Client: How can a binder grip an exposed strand edge, where backbone groups need partners and hydrophobic side chains sit among acidic ones? My target is organic hydroperoxide resistance protein-like 2 from Staphylococcus saprophyticus.

Target: MVKPLYETKVISNGGRDGKVFSEDNTFYQDLAVPKEMGGNGVTESNPEQLFAAGYSACFNNALMHILKSDSKGTIEPEVSVTAYLLPDKNDGGVKLAAELDVTLTDMTQEEAETYVEKAHNYCPYSKALKESIDIEIQVSVN

Starting minibinder: VSPQPGYVKPTGPDKSPLMLAIKRVFAQVVIRLRRKYADDPERYREEAMELRVALLTATPAEQEALLERFLRILEELEREEQ

Predicted structure:
Amino acid sequence: MVKPLYETKVISNGGRDGKVFSEDNTFYQDLAVPKEMGGNGVTESNPEQLFAAGYSACFNNALMHILKSDSKGTIEPEVSVTAYLLPDKNDGGVKLAAELDVTLTDMTQEEAETYVEKAHNYCPYSKALKESIDIEIQVSVN
Amino acid sequence: VSPQPGYVKPTGPDKSPLMLAIKRVFAQVVIRLRRKYADDPERYREEAMELRVALLTATPAEQEALLERFLRILEELEREEQ
Repeated sequence: MVKPLYETKVISNGGRDGKVFSEDNTFYQDLAVPKEMGGNGVTESNPEQLFAAGYSACFNNALMHILKSDSKGTIEPEVSVTAYLLPDKNDGGVKLAAELDVTLTDMTQEEAETYVEKAHNYCPYSKALKESIDIEIQVSVN
Repeated sequence: VSPQPGYVKPTGPDKSPLMLAIKRVFAQVVIRLRRKYADDPERYREEAMELRVALLTATPAEQEALLERFLRILEELEREEQ
């Protein structure tokens, strides 16, 4: 019987002006509507930031895995995710899109783009999302 | 030496040939905007943001006009690089 490698449960109270927390008490985050959306948020997070945090970490891990398998395990990528919350003309609501910015070192631009494309195919967030939301990825080599 | 950004093929739900063409041209525009404003990242962000939002929110009816707009911008940027 195959079982999941990991499971976690996170609970939301109060939506965008509330909190999210894990059932086992290892994760807690206060939420508030950011000032850009008319709220009073200062230090609190929001669903878009939580999404960007999870995606950037997951993508970086996928990329590190691919680099290690090709004897480049000393290279430390930097991954940023910009989450966009946009009008959805289909239902009058909102939809999500993402821009990833990836910085690598010690390789050619062509090599970096190849590794990042492989990471986009391997990362669980990317696999869940790439046919469902628009994702743009930019790659730089320093 | 300043970083030279590249662009991995974008993904998303709309696989129509028109949308794919728009995204290809947009990628070329972004690369050139990053070069043009290599020393002014805020100006790059401002110019790229408007185009990106237009791309991400375009209805099917708007797509042909958007492609024409992006092609004109690309042509101008290429001319400036001569």

Consultant: This binder lays its own strand along target residues Ile135 to Val139, while its helices add packing and salt bridges. All structures and binding outcomes here are predictions from modeled complexes, not measurements. Each mutant is compared with the parent, the best binder so far.

Client: What do Pro13→Arg and Thr57→Glu do?

Consultant: The mutant ranks worse. In the parent, loop residue Pro13 rests against target Ser132 and Ile133, and Thr57's backbone hydrogen-bonds to target Lys89. Losing proline's rigidity may matter, but the new pose is too uncertain to tell.

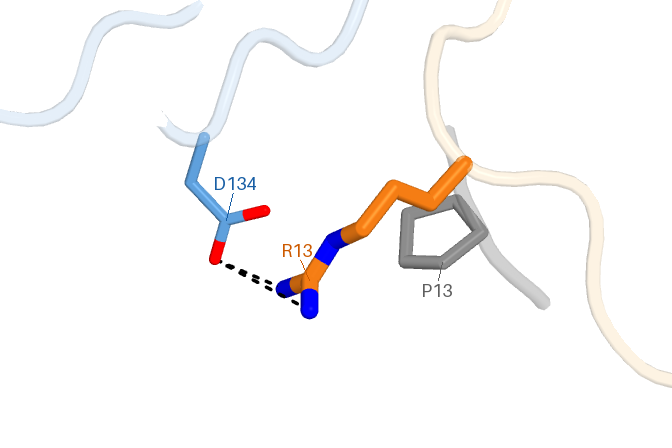
Pro13→Arg near target Asp134, with the old binder overlaid on the new pose; old side chains are gray, new ones orange and target residues blue. The close-ups each come from a single predicted structure, whose polar contacts are dashed; the discussion ignores those that don't recur across predictions.

Client: And Met49→Leu, Leu67→Tyr and Glu75→Ala?

Consultant: Predicted affinity is about unchanged, so the parent stays. On the second helix, leucine meets target Tyr84 as methionine does, suggesting either hydrophobe serves. The other positions, on the third helix, make no lasting target contact.

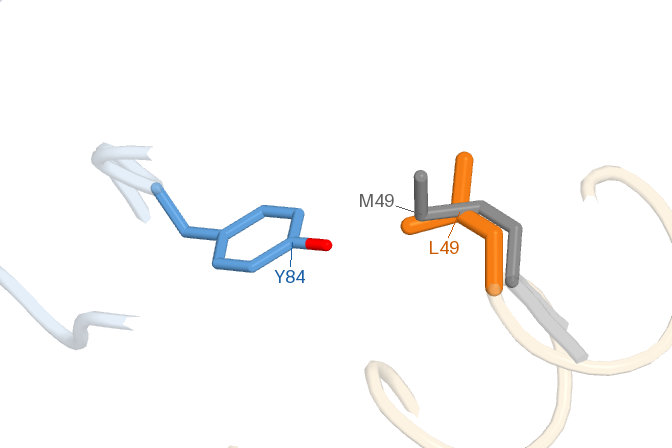
Met49→Leu beside target Tyr84.

Client: What about Val8→His, Pro13→Asn and Val30→Gln?

Consultant: That underperforms in silico. The parent's Val8 pairs with target Ile137's backbone and nestles against target Glu113, Val116 and Glu117, while Val30 only grazes the target strand. All three edits add polarity, possibly costing packing, but there is no reliable pose to check.

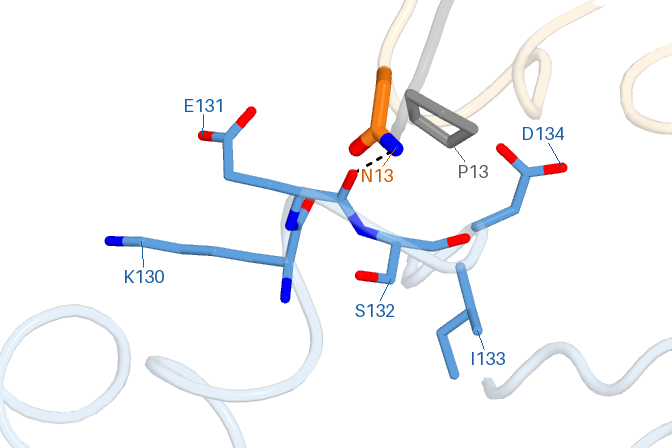
Pro13→Asn beside the target loop from Lys130 to Asp134.

Client: Pro3→Glu with Val8→Phe?

Consultant: It ranks level with the parent and is not kept. Pro3 only skims the target's C-terminus. Phenylalanine keeps position 8 hydrophobic, though the uncertain pose leaves its fit unknown.

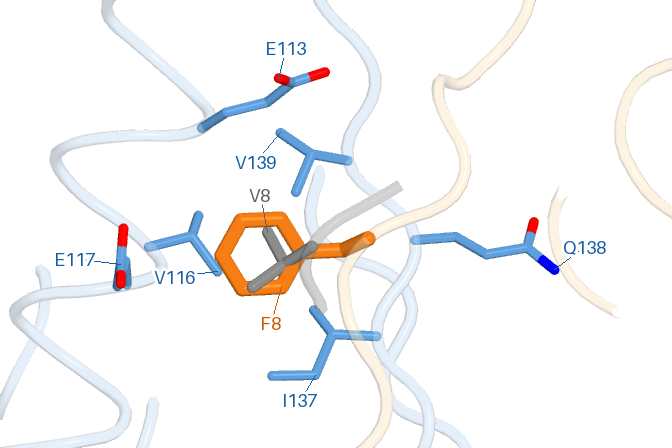
Val8→Phe among target Glu113, Val116, Glu117 and Ile137.

Client: How about Thr57→Tyr and Glu62→Tyr?

Consultant: Predicted affinity is lower. Both original residues engage target Lys89, Glu62 through a salt bridge that neutral tyrosine cannot form. That is a plausible cost, although the mutant has no dependable pose.

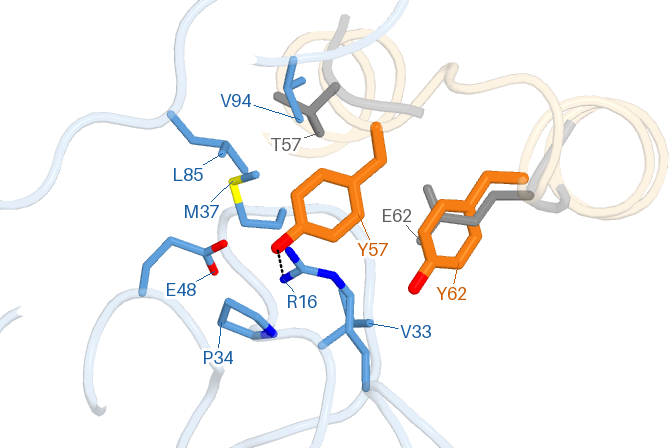
Thr57→Tyr and Glu62→Tyr, with the old binder overlaid on the new pose, near target residues including Arg16, Met37 and Leu85.

Client: Lys9→Leu and Leu71→Arg?

Consultant: This mutant ranks better and becomes the parent. Neither strand position 9 nor helix position 71 holds a consistent target contact before or after, so contacts do not explain the gain.

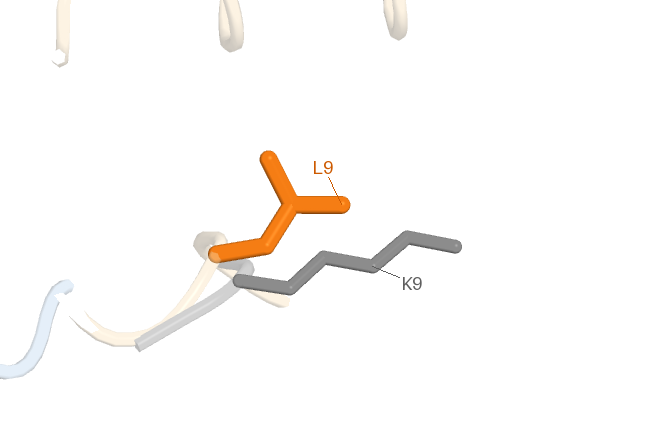
Lys9→Leu, with no target residue close enough to draw.

Client: What happens with Pro5→Leu and Thr57→Tyr?

Consultant: It scores below the parent. Pro5, just before the strand, brushes target Gln109, Val139 and Ser140. A bulky ring at 57 might disturb the backbone bond to target Lys89, but the pose is unreliable and neither edit is isolated.

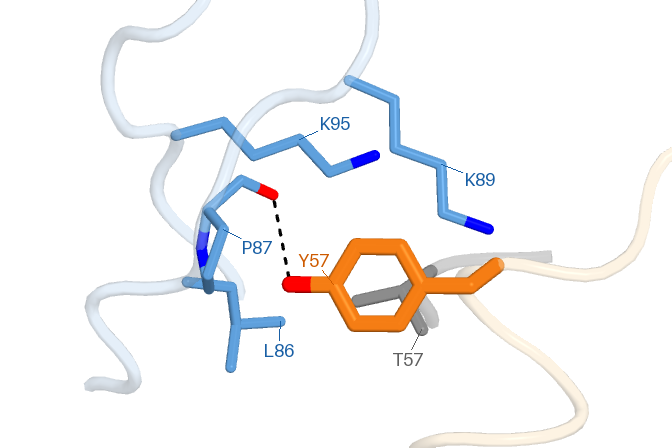
Thr57→Tyr near target Leu86, Pro87, Lys89 and Lys95.

Client: And Gln4→Leu with Pro5→His?

Consultant: The ranking hardly moves, and the parent stays. These loop residues trade faint contacts with the target strand for faint ones with target Glu113, on a helix. Binder Pro3 and Gly6 also reach that glutamate, without evident benefit.

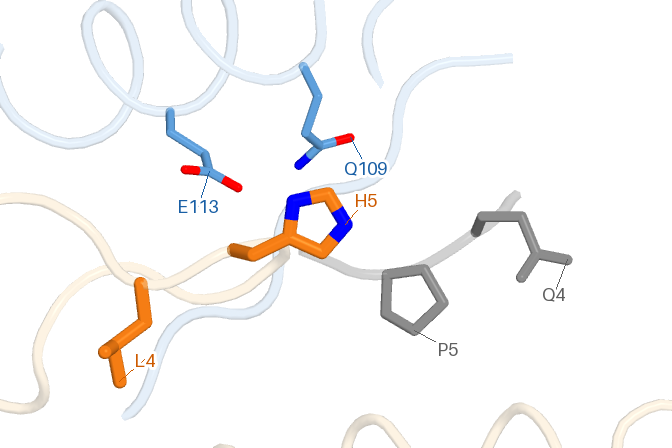
Gln4→Leu and Pro5→His near target Gln109 and Glu113, with the old binder overlaid on the new pose.

Client: Pro10→Val and Leu67→Tyr?

Consultant: Predicted affinity is higher, and both carry forward. Position 10 still only grazes target Ile135 and Glu136, and 67 has no stable partner. However, binder Tyr7 leaves target Glu136 and Gln138 to lean on target Glu113, hydrogen-bond to Glu117 and pair with Val139's backbone. Valine suits strands better than proline and may permit this realignment, though its effect is not isolated.

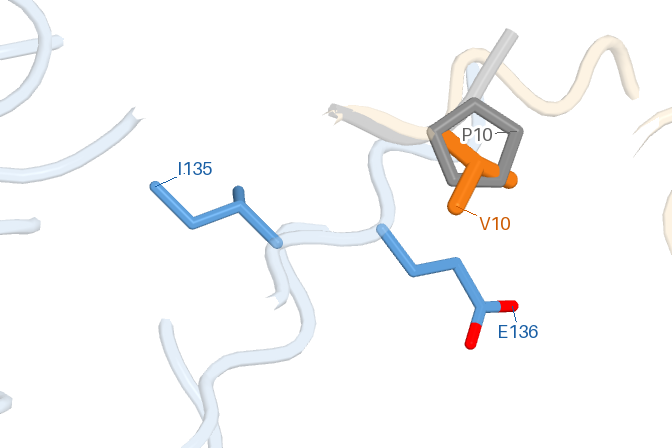
Pro10→Val beside target Ile135 and Glu136.

Client: What of Tyr7→Gln and Tyr44→Ala?

Consultant: The pair ranks worse. Gln7 keeps the backbone pairing but loses the hydrogen bond to target Glu117 and the packing against target Val139. Ala44, on the second helix, gives up a hydrogen bond to target Gln138. Either loss could be responsible.

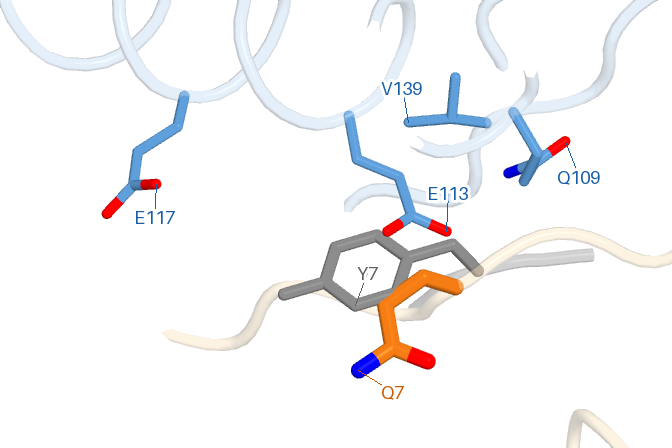
Tyr7→Gln near target Gln109, Glu113, Glu117 and Val139.

Client: Val1→Met with Gln4→Glu?

Consultant: It underperforms in silico. Position 1 stays unengaged, and position 4 still just brushes target Ser140, so contacts explain little. Extra negative charge may be unwelcome near this acidic surface.

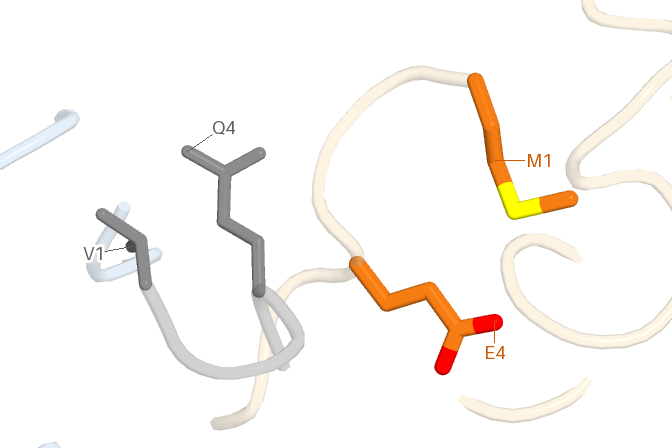
Val1→Met and Gln4→Glu, with the old binder overlaid on the new pose and no target residue close enough to draw.

Client: And Gln4→Glu with Thr11→Ser and Thr59→Ser?

Consultant: Predicted affinity is far lower. Yet Ser11 keeps threonine's hydrogen bonds to target His120 and Ile135, Ser59 still skims target Lys89, and Glu4 gains backbone pairing with target Val141. Elsewhere, binder Tyr7 loses its bond to target Glu117, and binder Leu9 its packing against target His120. Threonine's branch at 11 may steady the strand, but the blame cannot be apportioned.

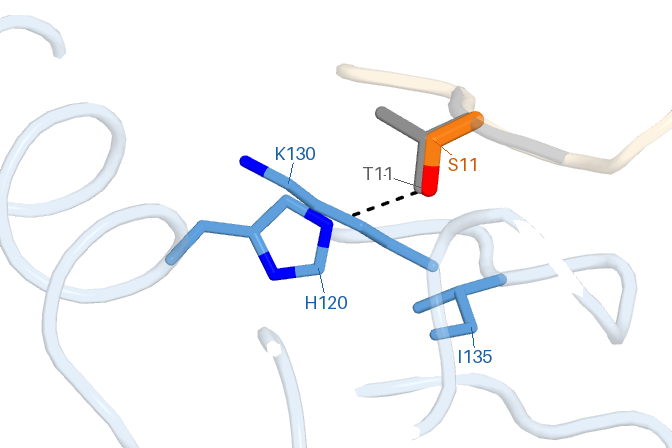
Thr11→Ser among target His120, Lys130 and Ile135.

Client: How do Pro5→Thr, Leu9→Tyr and Val10→Ile fare?

Consultant: The mutant scores above the parent and replaces it. Thr5 gains a hydrogen bond to target Ser140, and the longer Ile10 settles against target Glu136. Tyr9 retains the pairing and packing with target Ile137 that Leu9 has by now acquired. Together, the gains seem to outweigh binder Tyr7's lost bond to target Glu117.

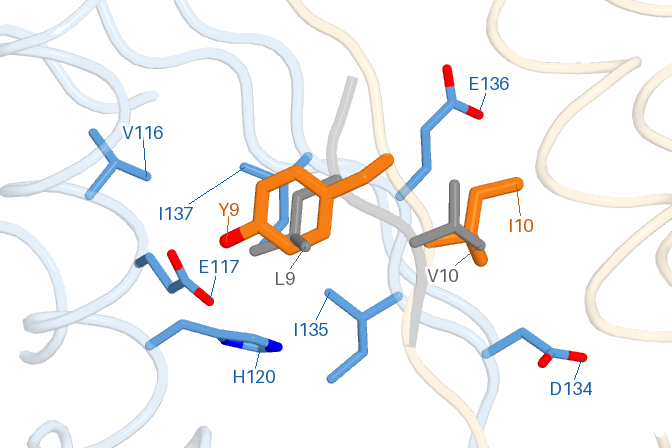
Leu9→Tyr and Val10→Ile near target residues including His120, Glu136 and Ile137.

Client: Thr11→Tyr and Lys15→Glu?

Consultant: That ranks far worse. Tyr11 still touches target His120 but loses the hydrogen bond. Glu15 forfeits the salt bridge to target Glu131 and may repel it. Between them, binder Gly12 loses its backbone bond to target Lys130, suggesting a displaced loop.

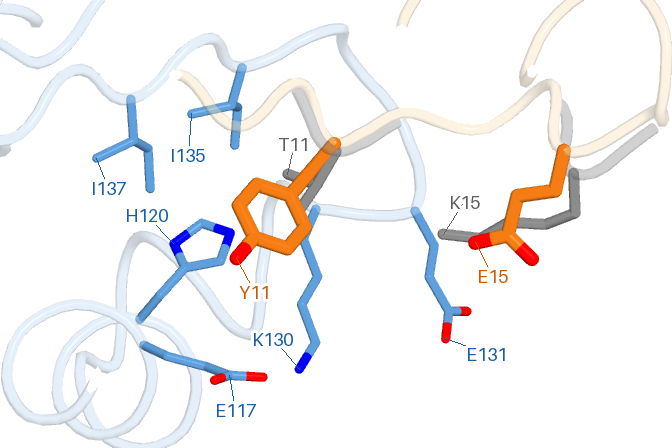
Thr11→Tyr and Lys15→Glu near target residues including His120, Lys130 and Glu131.

Client: What about Tyr7→Met and Thr11→Val?

Consultant: This one scores below the parent. Met7 preserves tyrosine's contacts, which casts suspicion on Val11. It has threonine's shape but no hydroxyl for target His120, and binder Gly12 again lets go of target Lys130.

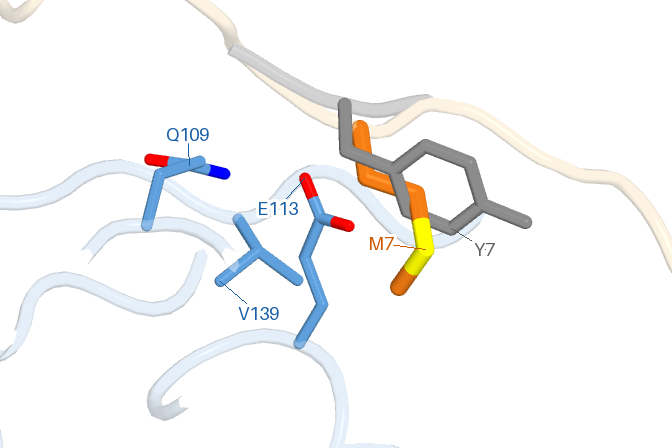
Tyr7→Met near target Gln109, Glu113 and Val139.

Client: Which design comes out best?

Consultant: The one carrying Thr5, Tyr9, Ile10, Tyr67 and Arg71. Its predicted affinity is far higher than the starting design's, with moderate confidence in the interface.

Final sequence: VSPQTGYVYITGPDKSPLMLAIKRVFAQVVIRLRRKYADDPERYREEAMELRVALLTATPAEQEALYERFRRILEELEREEQ

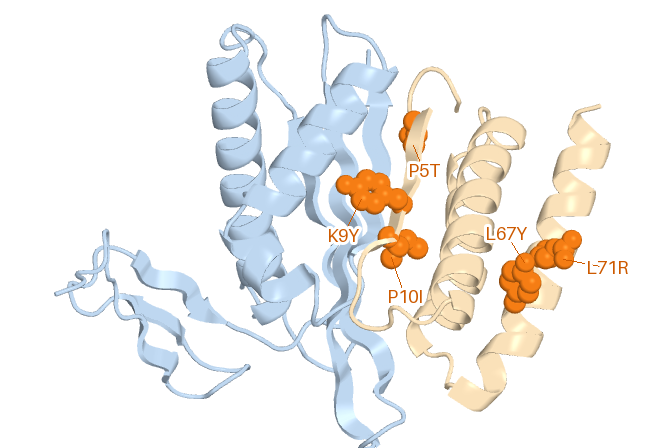
The final complex, with target pale blue, binder pale orange and side chains that differ from the start as orange spheres.

Client: So what does this target want from a binder?

Consultant: The predictions favor a proline-free strand whose positions 7, 9 and 11 pair with target Val139, Ile137 and Ile135. That means large side chains with hydrophobic surface at 7 and 9, a branched hydrophobe at 10, and threonine at 11, offering both branching and a hydroxyl for target His120. A hydroxyl at 5 can reach target Ser140.

Beyond the strand, the favored design keeps Pro13 against the target loop, hydrophobes at 49 and 56 for target Tyr84 and Leu86, positive charges at 15, 23 and 52 for the target's carboxylates, and Glu62 for target Lys89. Although the edits come in combinations, the predictions argue against replacing binder Thr11, Pro13 or Thr57, or placing acids at 4 or 15.